Biochemist: The binder covers a largely hydrophobic surface of helices and neighbouring loops and strands on an AMP-binding protein from Xenorhabdus.

The target sequence is TLTYRQLNQRANQLAAVIRQYSLQADTPIALYLDRSLEMVISMLAVLKAGGAYVPISPAYPAERVQFMLADTAAPCVVTQQRHLTTLTEYAQALAEPPILLAADNPAITKNQPVENPVSINKPADL

The starting minibinder is NDDFVFDYDDPESRREIREIILELAREKFEALKELASEGDSRFLERVIRNYRRIRRSLRERFR

Structure prediction before any mutation:
Amino acid sequence: TLTYRQLNQRANQLAAVIRQYSLQADTPIALYLDRSLEMVISMLAVLKAGGAYVPISPAYPAERVQFMLADTAAPCVVTQQRHLTTLTEYAQALAEPPILLAADNPAITKNQPVENPVSINKPADL
Amino acid sequence: NDDFVFDYDDPESRREIREIILELAREKFEALKELASEGDSRFLERVIRNYRRIRRSLRERFR
């Protein structure tokens, strides 16, 4: 469990990472996550970064996931460490493989700002 | 209150976070709509489509 403050801070840090790969408003960002705290953090982070989130369920069949990744052409996929091997395998078939960001890996977000992002969205109460 | 505990397994926590996510999505939608008023109808279509996708995802994932 986390406090809502901690939740917001983690989302802000992840949003800063996502913004490094999504320089235009409404850039598609794929979310490949089990239902979890990480899913919540990641949904918040994509919105805070100004991206268009595109959910891809890990429960979908491989062919469906592969089609969605190709069709979406997202510059990055926010996921979890347990899915990295699977997504790396899927990405090998793509002309432009996305960057894979594991939301549950603290190394991805350490040293990123915890404050709400300024330039794209203003979250109401987080 | 930012100091309250969020528990993903608690339905009230899920309901609260769903509303927070929806509010962020609404704020994003309104800001992008204002940007689109400068004449780019393709951009506005994408913004509306994504907003509808977010609302559908919230209904399905936070039941």
């Amino acid at each position: 469990t986390l406090t809502y403050r901690q939740l917001n801070q983690r989302a802000n840090q992840l949003a800063a990472v996502i913004r490094q790969y999504s320089l235009q408003a409404d850039t598609p960002i794929a979310l490949y996550l089990d239902r979890s705290l990480e899913m919540v953090i990641s949904m918040l982070a994509v919105l805070k970064a100004g991206g268009a989130y595109v959910p891809i369920s890990p429960a979908y069949p491989a062919e469906r996931v592969q089609f969605m990744l190709a069709d979406t052409a997202a510059p990055c996929v926010v996921t979890q460490q347990r899915h990295l091997t699977t997504l790396t395998e899927y990405a090998q078939a793509l002309a432009e493989p996305p960057i894979l960001l594991a939301a549950d890996n603290p190394a991805i977000t350490k040293n990123q700002p915890v404050e709400n992002p300024v330039s794209i969205n203003k979250p109401a109460d987080l | 209150n930012d100091d309250f505990v969020f528990d993903y397994d608690d339905p009230e926590s899920r309901r609260e976070i769903r509303e927070i996510i929806l509010e962020l999505a609404r704020e994003k939608f309104e800001a992008l709509k204002e940007l689109a008023s400068e004449g780019d109808s393709r951009f506005l279509e994408r913004v509306i489509r994504n907003y509808r996708r977010i609302r559908r995802s919230l209904r399905e994932r936070f039941r």

Structural biologist: The structures and binding effects here are all predictions, so experiments might show something different.

Biochemist: Binder Asn50 touches target Ala52 and hydrogen-bonds to the Tyr53 backbone. Tighter or looser binding after N50K?

Structural biologist: Much looser, by prediction. No reliable bound arrangement emerges, perhaps because a long, charged lysine cannot fit against that backbone.

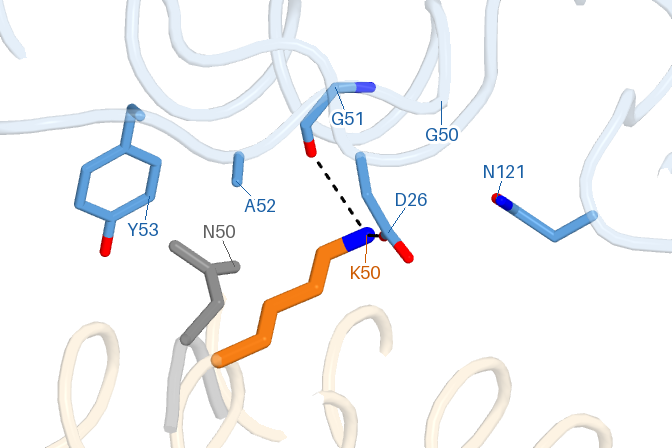
N50K, with the old side chain gray, the new one orange, and target residues including Ala52 and Tyr53 blue. In every panel, a dashed line is a polar contact in that particular model; a bond that most other predictions lack is treated as absent in the text.

Biochemist: Binder loop residue Asp2 pairs backbones with target Tyr4 and Arg5, and rests against the latter. What's the outcome of D2E?

Structural biologist: A predicted improvement, making this mutant the current lead. Glu2 keeps those contacts and adds a salt bridge to Arg5, probably through its longer reach.

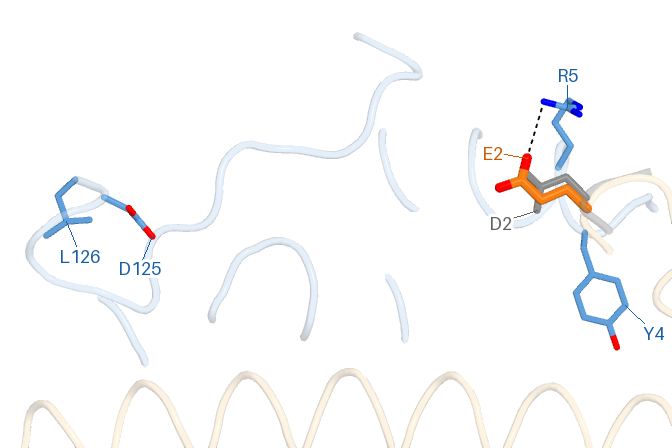
D2E beside target Tyr4 and Arg5.

Biochemist: Along that loop, Tyr8 contacts target Arg35, Ser36, Met39 and Val40, while Glu2 holds target Arg5. Would you expect E2Y with Y8K to help?

Structural biologist: No, they should greatly hinder engagement. The binder has no convincing placement. Losing either the salt bridge or the aromatic packing could be responsible.

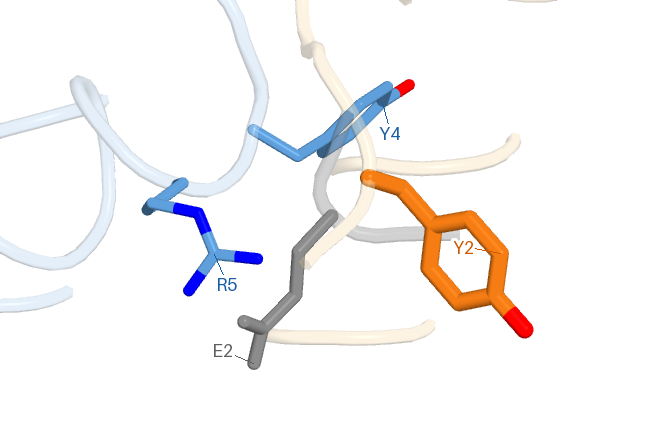
E2Y, overlaid on the earlier pose, near target Tyr4 and Arg5.

Biochemist: Arg53, in the binder's second helix, lies against target Val54 and Pro55. What would you expect from R53M?

Structural biologist: Expect stronger binding, probably; this becomes the current lead. Met53 touches only Pro55, and binder Phe43 gains contact with target Asp26. An uncharged side chain may suit that nonpolar spot better.

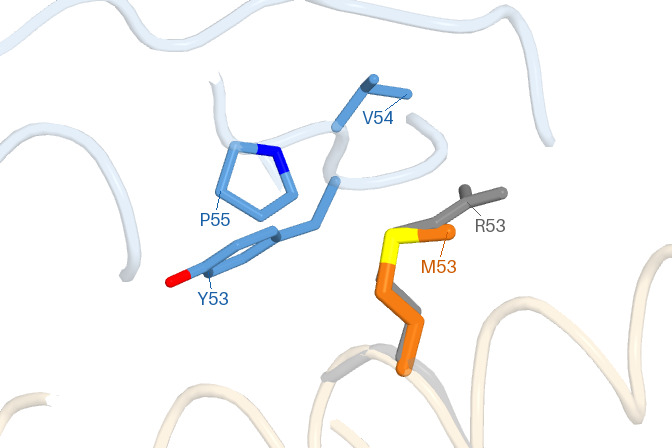
R53M beside target Val54 and Pro55.

Biochemist: Leu24, in the binder's first helix, touches target Leu47 and Ala124. Tighter or looser after L24E?

Structural biologist: Far looser, as modelled. Glu24 still meets Leu47, but binder Glu2 loses its backbone pairing. Burying a charge against leucine is probably costly.

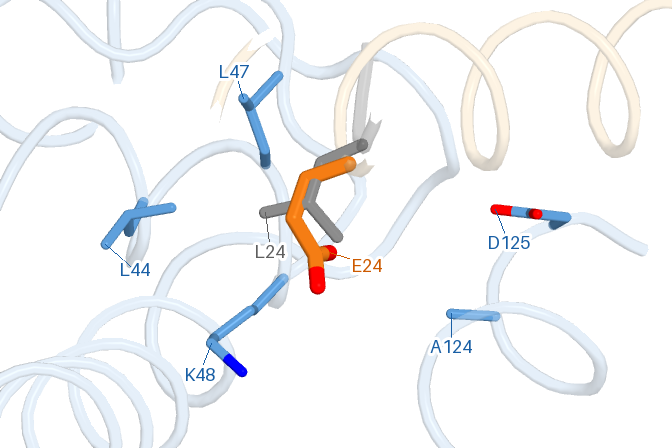
L24E near target Leu44, Leu47 and Ala124.

Biochemist: Binder Glu16 hydrogen-bonds to target Tyr4, and Phe62 in the binder's tail covers target Met39, Val40 and Met43. What's the outcome of E16I with F62R?

Structural biologist: A large predicted reduction. Neither new residue keeps a steady contact, and binder Phe4 and Phe6 lose packing. The missing hydrogen bond and the charge replacing a hydrophobic ring could both matter.

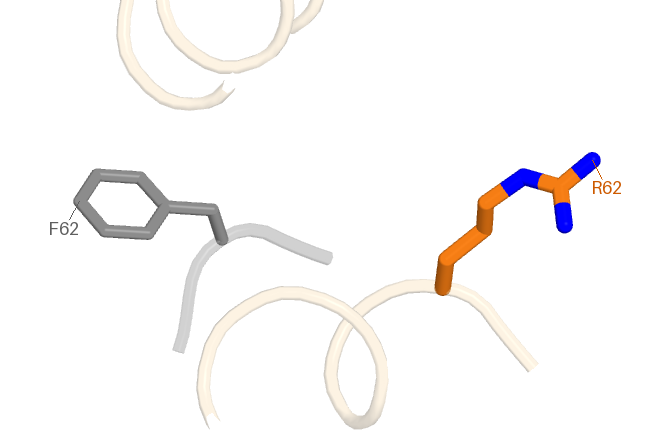
F62R, with the old binder overlaid on the new pose and no target residue close enough to draw.

Biochemist: Binder Ala25 sits against target Leu47. Would you expect A25P to help?

Structural biologist: No, it should hinder engagement severely. No dependable complex is predicted, plausibly because proline disrupts the binder's first helix.

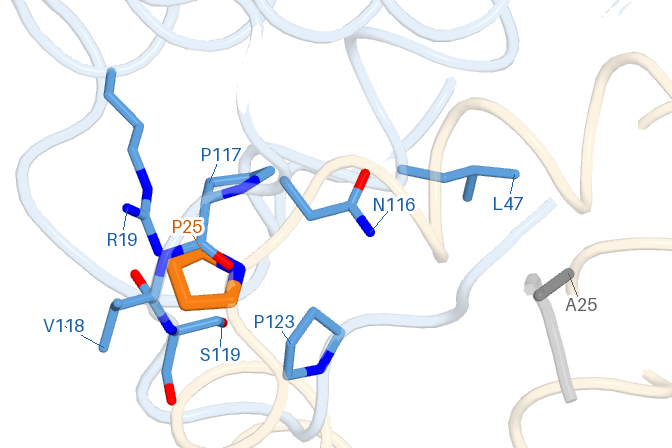
A25P, overlaid on the earlier pose, with target residues including Leu47 and Pro123.

Biochemist: What would you expect from Y8D with E16F, changing the binder's ring at target Met39 and Val40 and its hydrogen bond to target Tyr4?

Structural biologist: Expect much weaker binding. Asp8 forms a salt bridge with target Arg35 and Phe16 leans on Tyr4, but the binder's opening loop loses contacts. The new interactions apparently cannot replace the old.

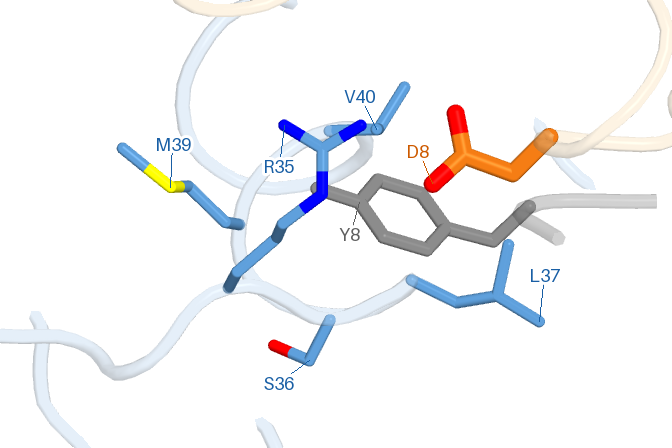
Y8D near target Arg35, Met39 and Val40.

Biochemist: Binder Arg61 touches target Met39, while binder Arg63 only grazes target Arg35. Tighter or looser after R61F with R63Y?

Structural biologist: Neither, really, in the prediction, so the current lead stays. Phe61 contacts target Arg35, Met39 and Met43, while Tyr63 finds no steady partner. Losses elsewhere, including binder Asn50's bond to the target backbone, may offset the gains.

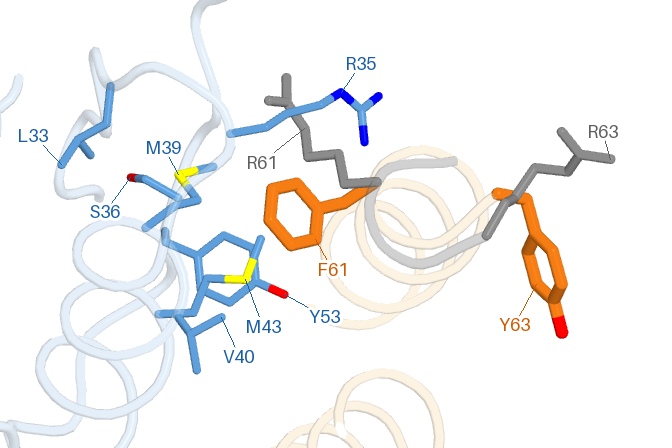
R61F and R63Y with target Arg35, Met39 and Met43.

Biochemist: Binder Phe6 pairs backbones with target Leu2 and nestles among Tyr4, Leu7, Leu37 and Val40. What's the outcome of F6Y?

Structural biologist: A large reduction in computed binding. Tyr6 keeps the pairing and touches target Thr3, Tyr4 and Leu7, but leaves Leu37 and Val40. That hydrophobic pocket probably accommodates a hydroxyl poorly.

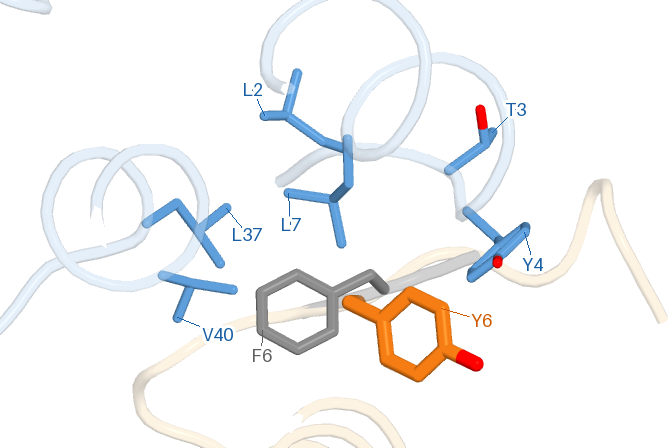
F6Y among target Tyr4, Leu7, Leu37 and Val40.

Biochemist: Would you expect E16I alone to help, replacing the binder's hydrogen bond to target Tyr4?

Structural biologist: No, it should hinder engagement greatly, even without F62R. Ile16 makes no lasting contact, and binder Asp3, Phe6 and Ile17 lose interactions. Glutamate's bond may steady this whole region.

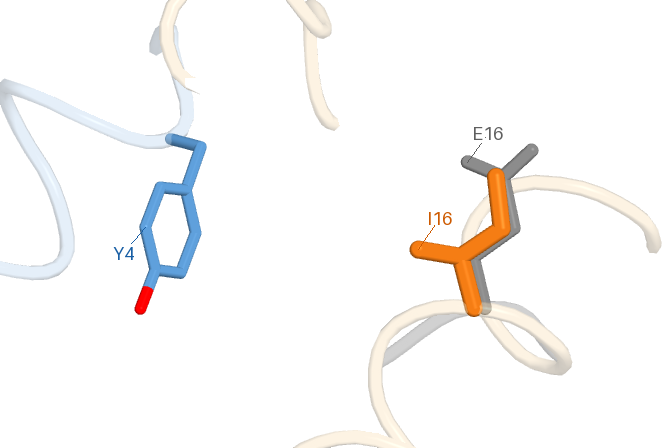
E16I beside target Tyr4.

Biochemist: What would you expect from L24G, removing the binder side chain that meets target Leu47 and Ala124?

Structural biologist: Much weaker binding is likely. Gly24 has no stable contact with the target. It gives up hydrophobic packing and may also loosen the helix.

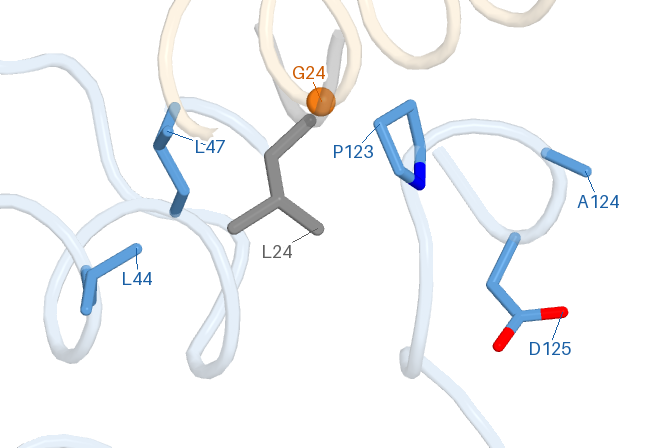
L24G near target Leu47 and Ala124.

Biochemist: Back to binder Phe6, among target Tyr4, Leu7, Leu37 and Val40. Tighter or looser after F6M?

Structural biologist: Far looser, the prediction says. Met6 keeps the backbone bond but packs only against Leu7. Together with the tyrosine mutant, this suggests the pocket needs both a ring's shape and nonpolar chemistry.

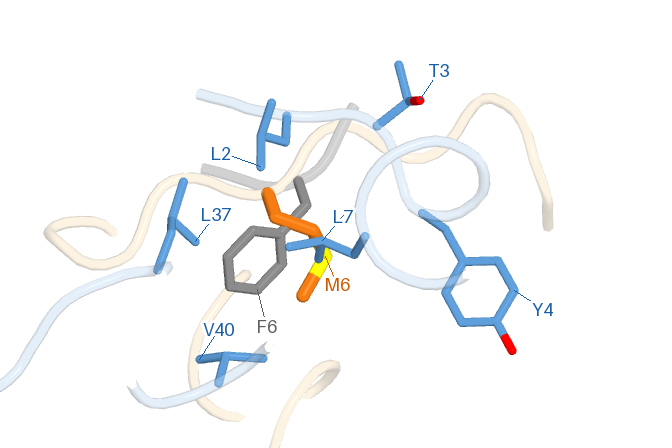
F6M among target Tyr4, Leu7, Leu37 and Val40.

Biochemist: Binder Tyr8 covers target Arg35, Ser36, Met39 and Val40, and binder Leu32 touches target Asp26. What's the outcome of Y8F with L32F?

Structural biologist: A predicted improvement, and both enter the current lead. Phe8 keeps the same partners, while Phe32 moves onto target Ala25 and Gly50. Shedding the hydroxyl or broadening the loop contact could help, but neither substitution is isolated.

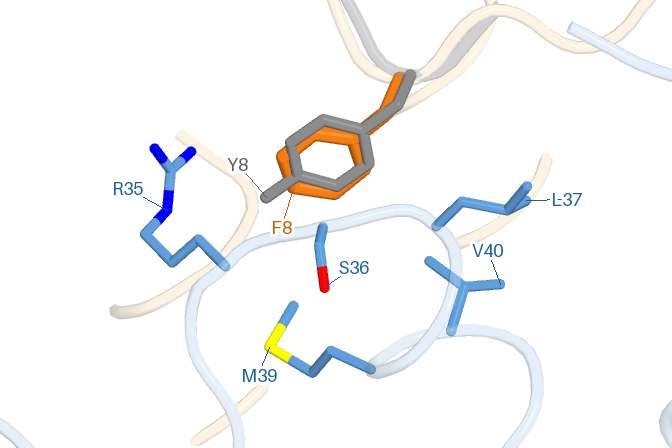
Y8F beside target Arg35, Ser36, Met39 and Val40.

Biochemist: Binder Ile21, in the first helix, rests on target Met43 and Leu44. Would you expect I21L to help?

Structural biologist: No, it should hinder engagement sharply. Leu21 keeps both partners, so local contacts don't explain it. Binder Phe8, Ile17 and Asn50 lose some packing, hinting that the altered branching shifts the fit.

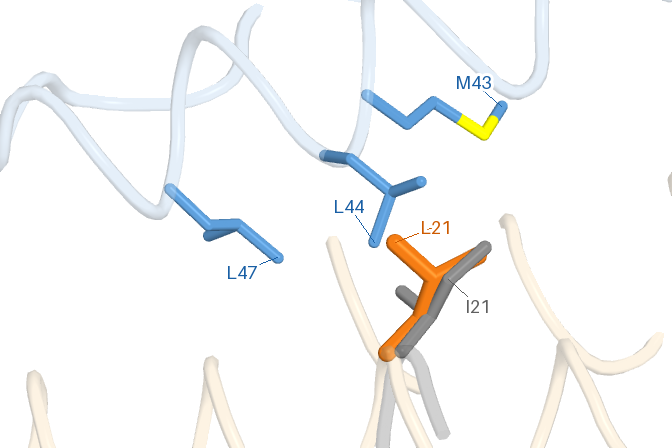
I21L beside target Met43, Leu44 and Leu47.

Biochemist: Binder Leu24 now touches just target Leu47. What would you expect from L24F?

Structural biologist: Expect far weaker binding. Phe24 meets target Leu44 and Lys48 instead, and binder Glu2 loses its salt bridge. The ring may be too bulky for leucine's place.

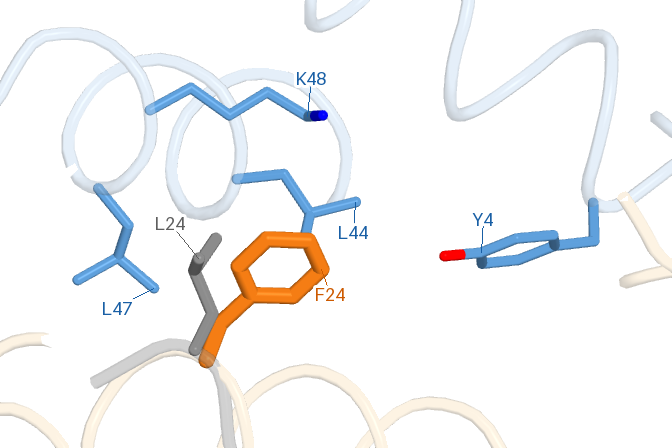
L24F near target Leu44, Leu47 and Lys48.

Biochemist: Binder Asn50 now touches target Ala52 and Tyr53, still bonding to the latter's backbone. Tighter or looser after N50S?

Structural biologist: Neither, as modelled, so the current lead keeps asparagine. Ser50 retains the hydrogen bond and the Ala52 contact, suggesting a small polar residue suffices.

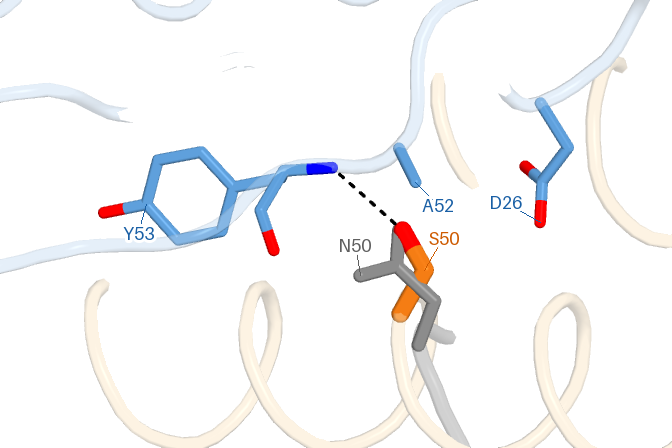
N50S beside target Ala52 and Tyr53.

Biochemist: The backbone of binder Arg63 now hydrogen-bonds to target Arg35. What's the outcome of R63Q?

Structural biologist: A reduction in predicted binding. Gln63 has no persistent contact. Since the lost bond uses the backbone, the side chain may act indirectly by positioning the tail.

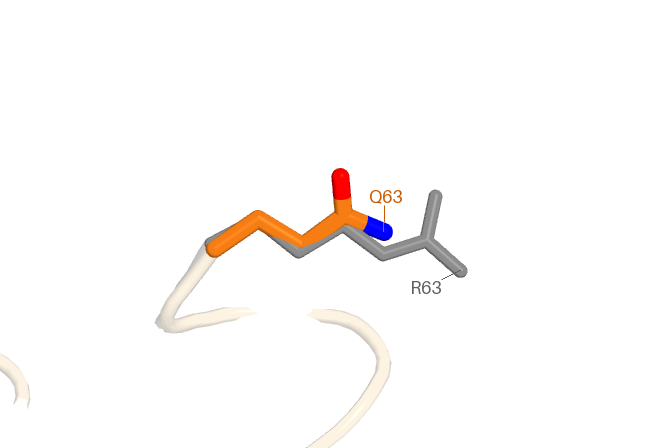
R63Q, with no target residue close enough to draw.

Biochemist: Which design is best overall?

Structural biologist: The one carrying D2E, Y8F, L32F and R53M, which is predicted to bind far better than the start.

Its sequence is NEDFVFDFDDPESRREIREIILELAREKFEAFKELASEGDSRFLERVIRNYRMIRRSLRERFR

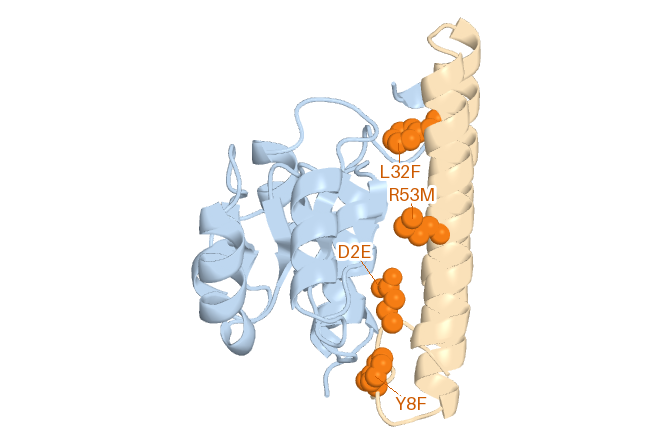
The final complex, with the target pale blue, the binder pale orange and the substituted side chains as orange spheres.

Biochemist: So what does this target want from a binder?

Structural biologist: The predictions favor a closely fitted hydrophobic core: binder Phe6 in the pocket by target Leu7 and Leu37, a ring at binder position 8 over target Met39 and Val40, and binder Ile21, Leu24 and Ala25 along target Met43, Leu44 and Leu47. The best design also packs its Phe32, Met53 and Phe62 against the target, though only methionine's benefit is isolated.

Around that core, they favor binder Glu2 reaching target Arg5, binder Glu16 bonding to target Tyr4, a small polar residue at binder position 50, and arginine kept at 63. They disfavor charges in the core, lysine at 50, and proline or glycine in the first helix's contact face. Even conservative substitutions at binder positions 6, 21 and 24 are predicted to cost a great deal, so shape seems to matter as much as hydrophobicity.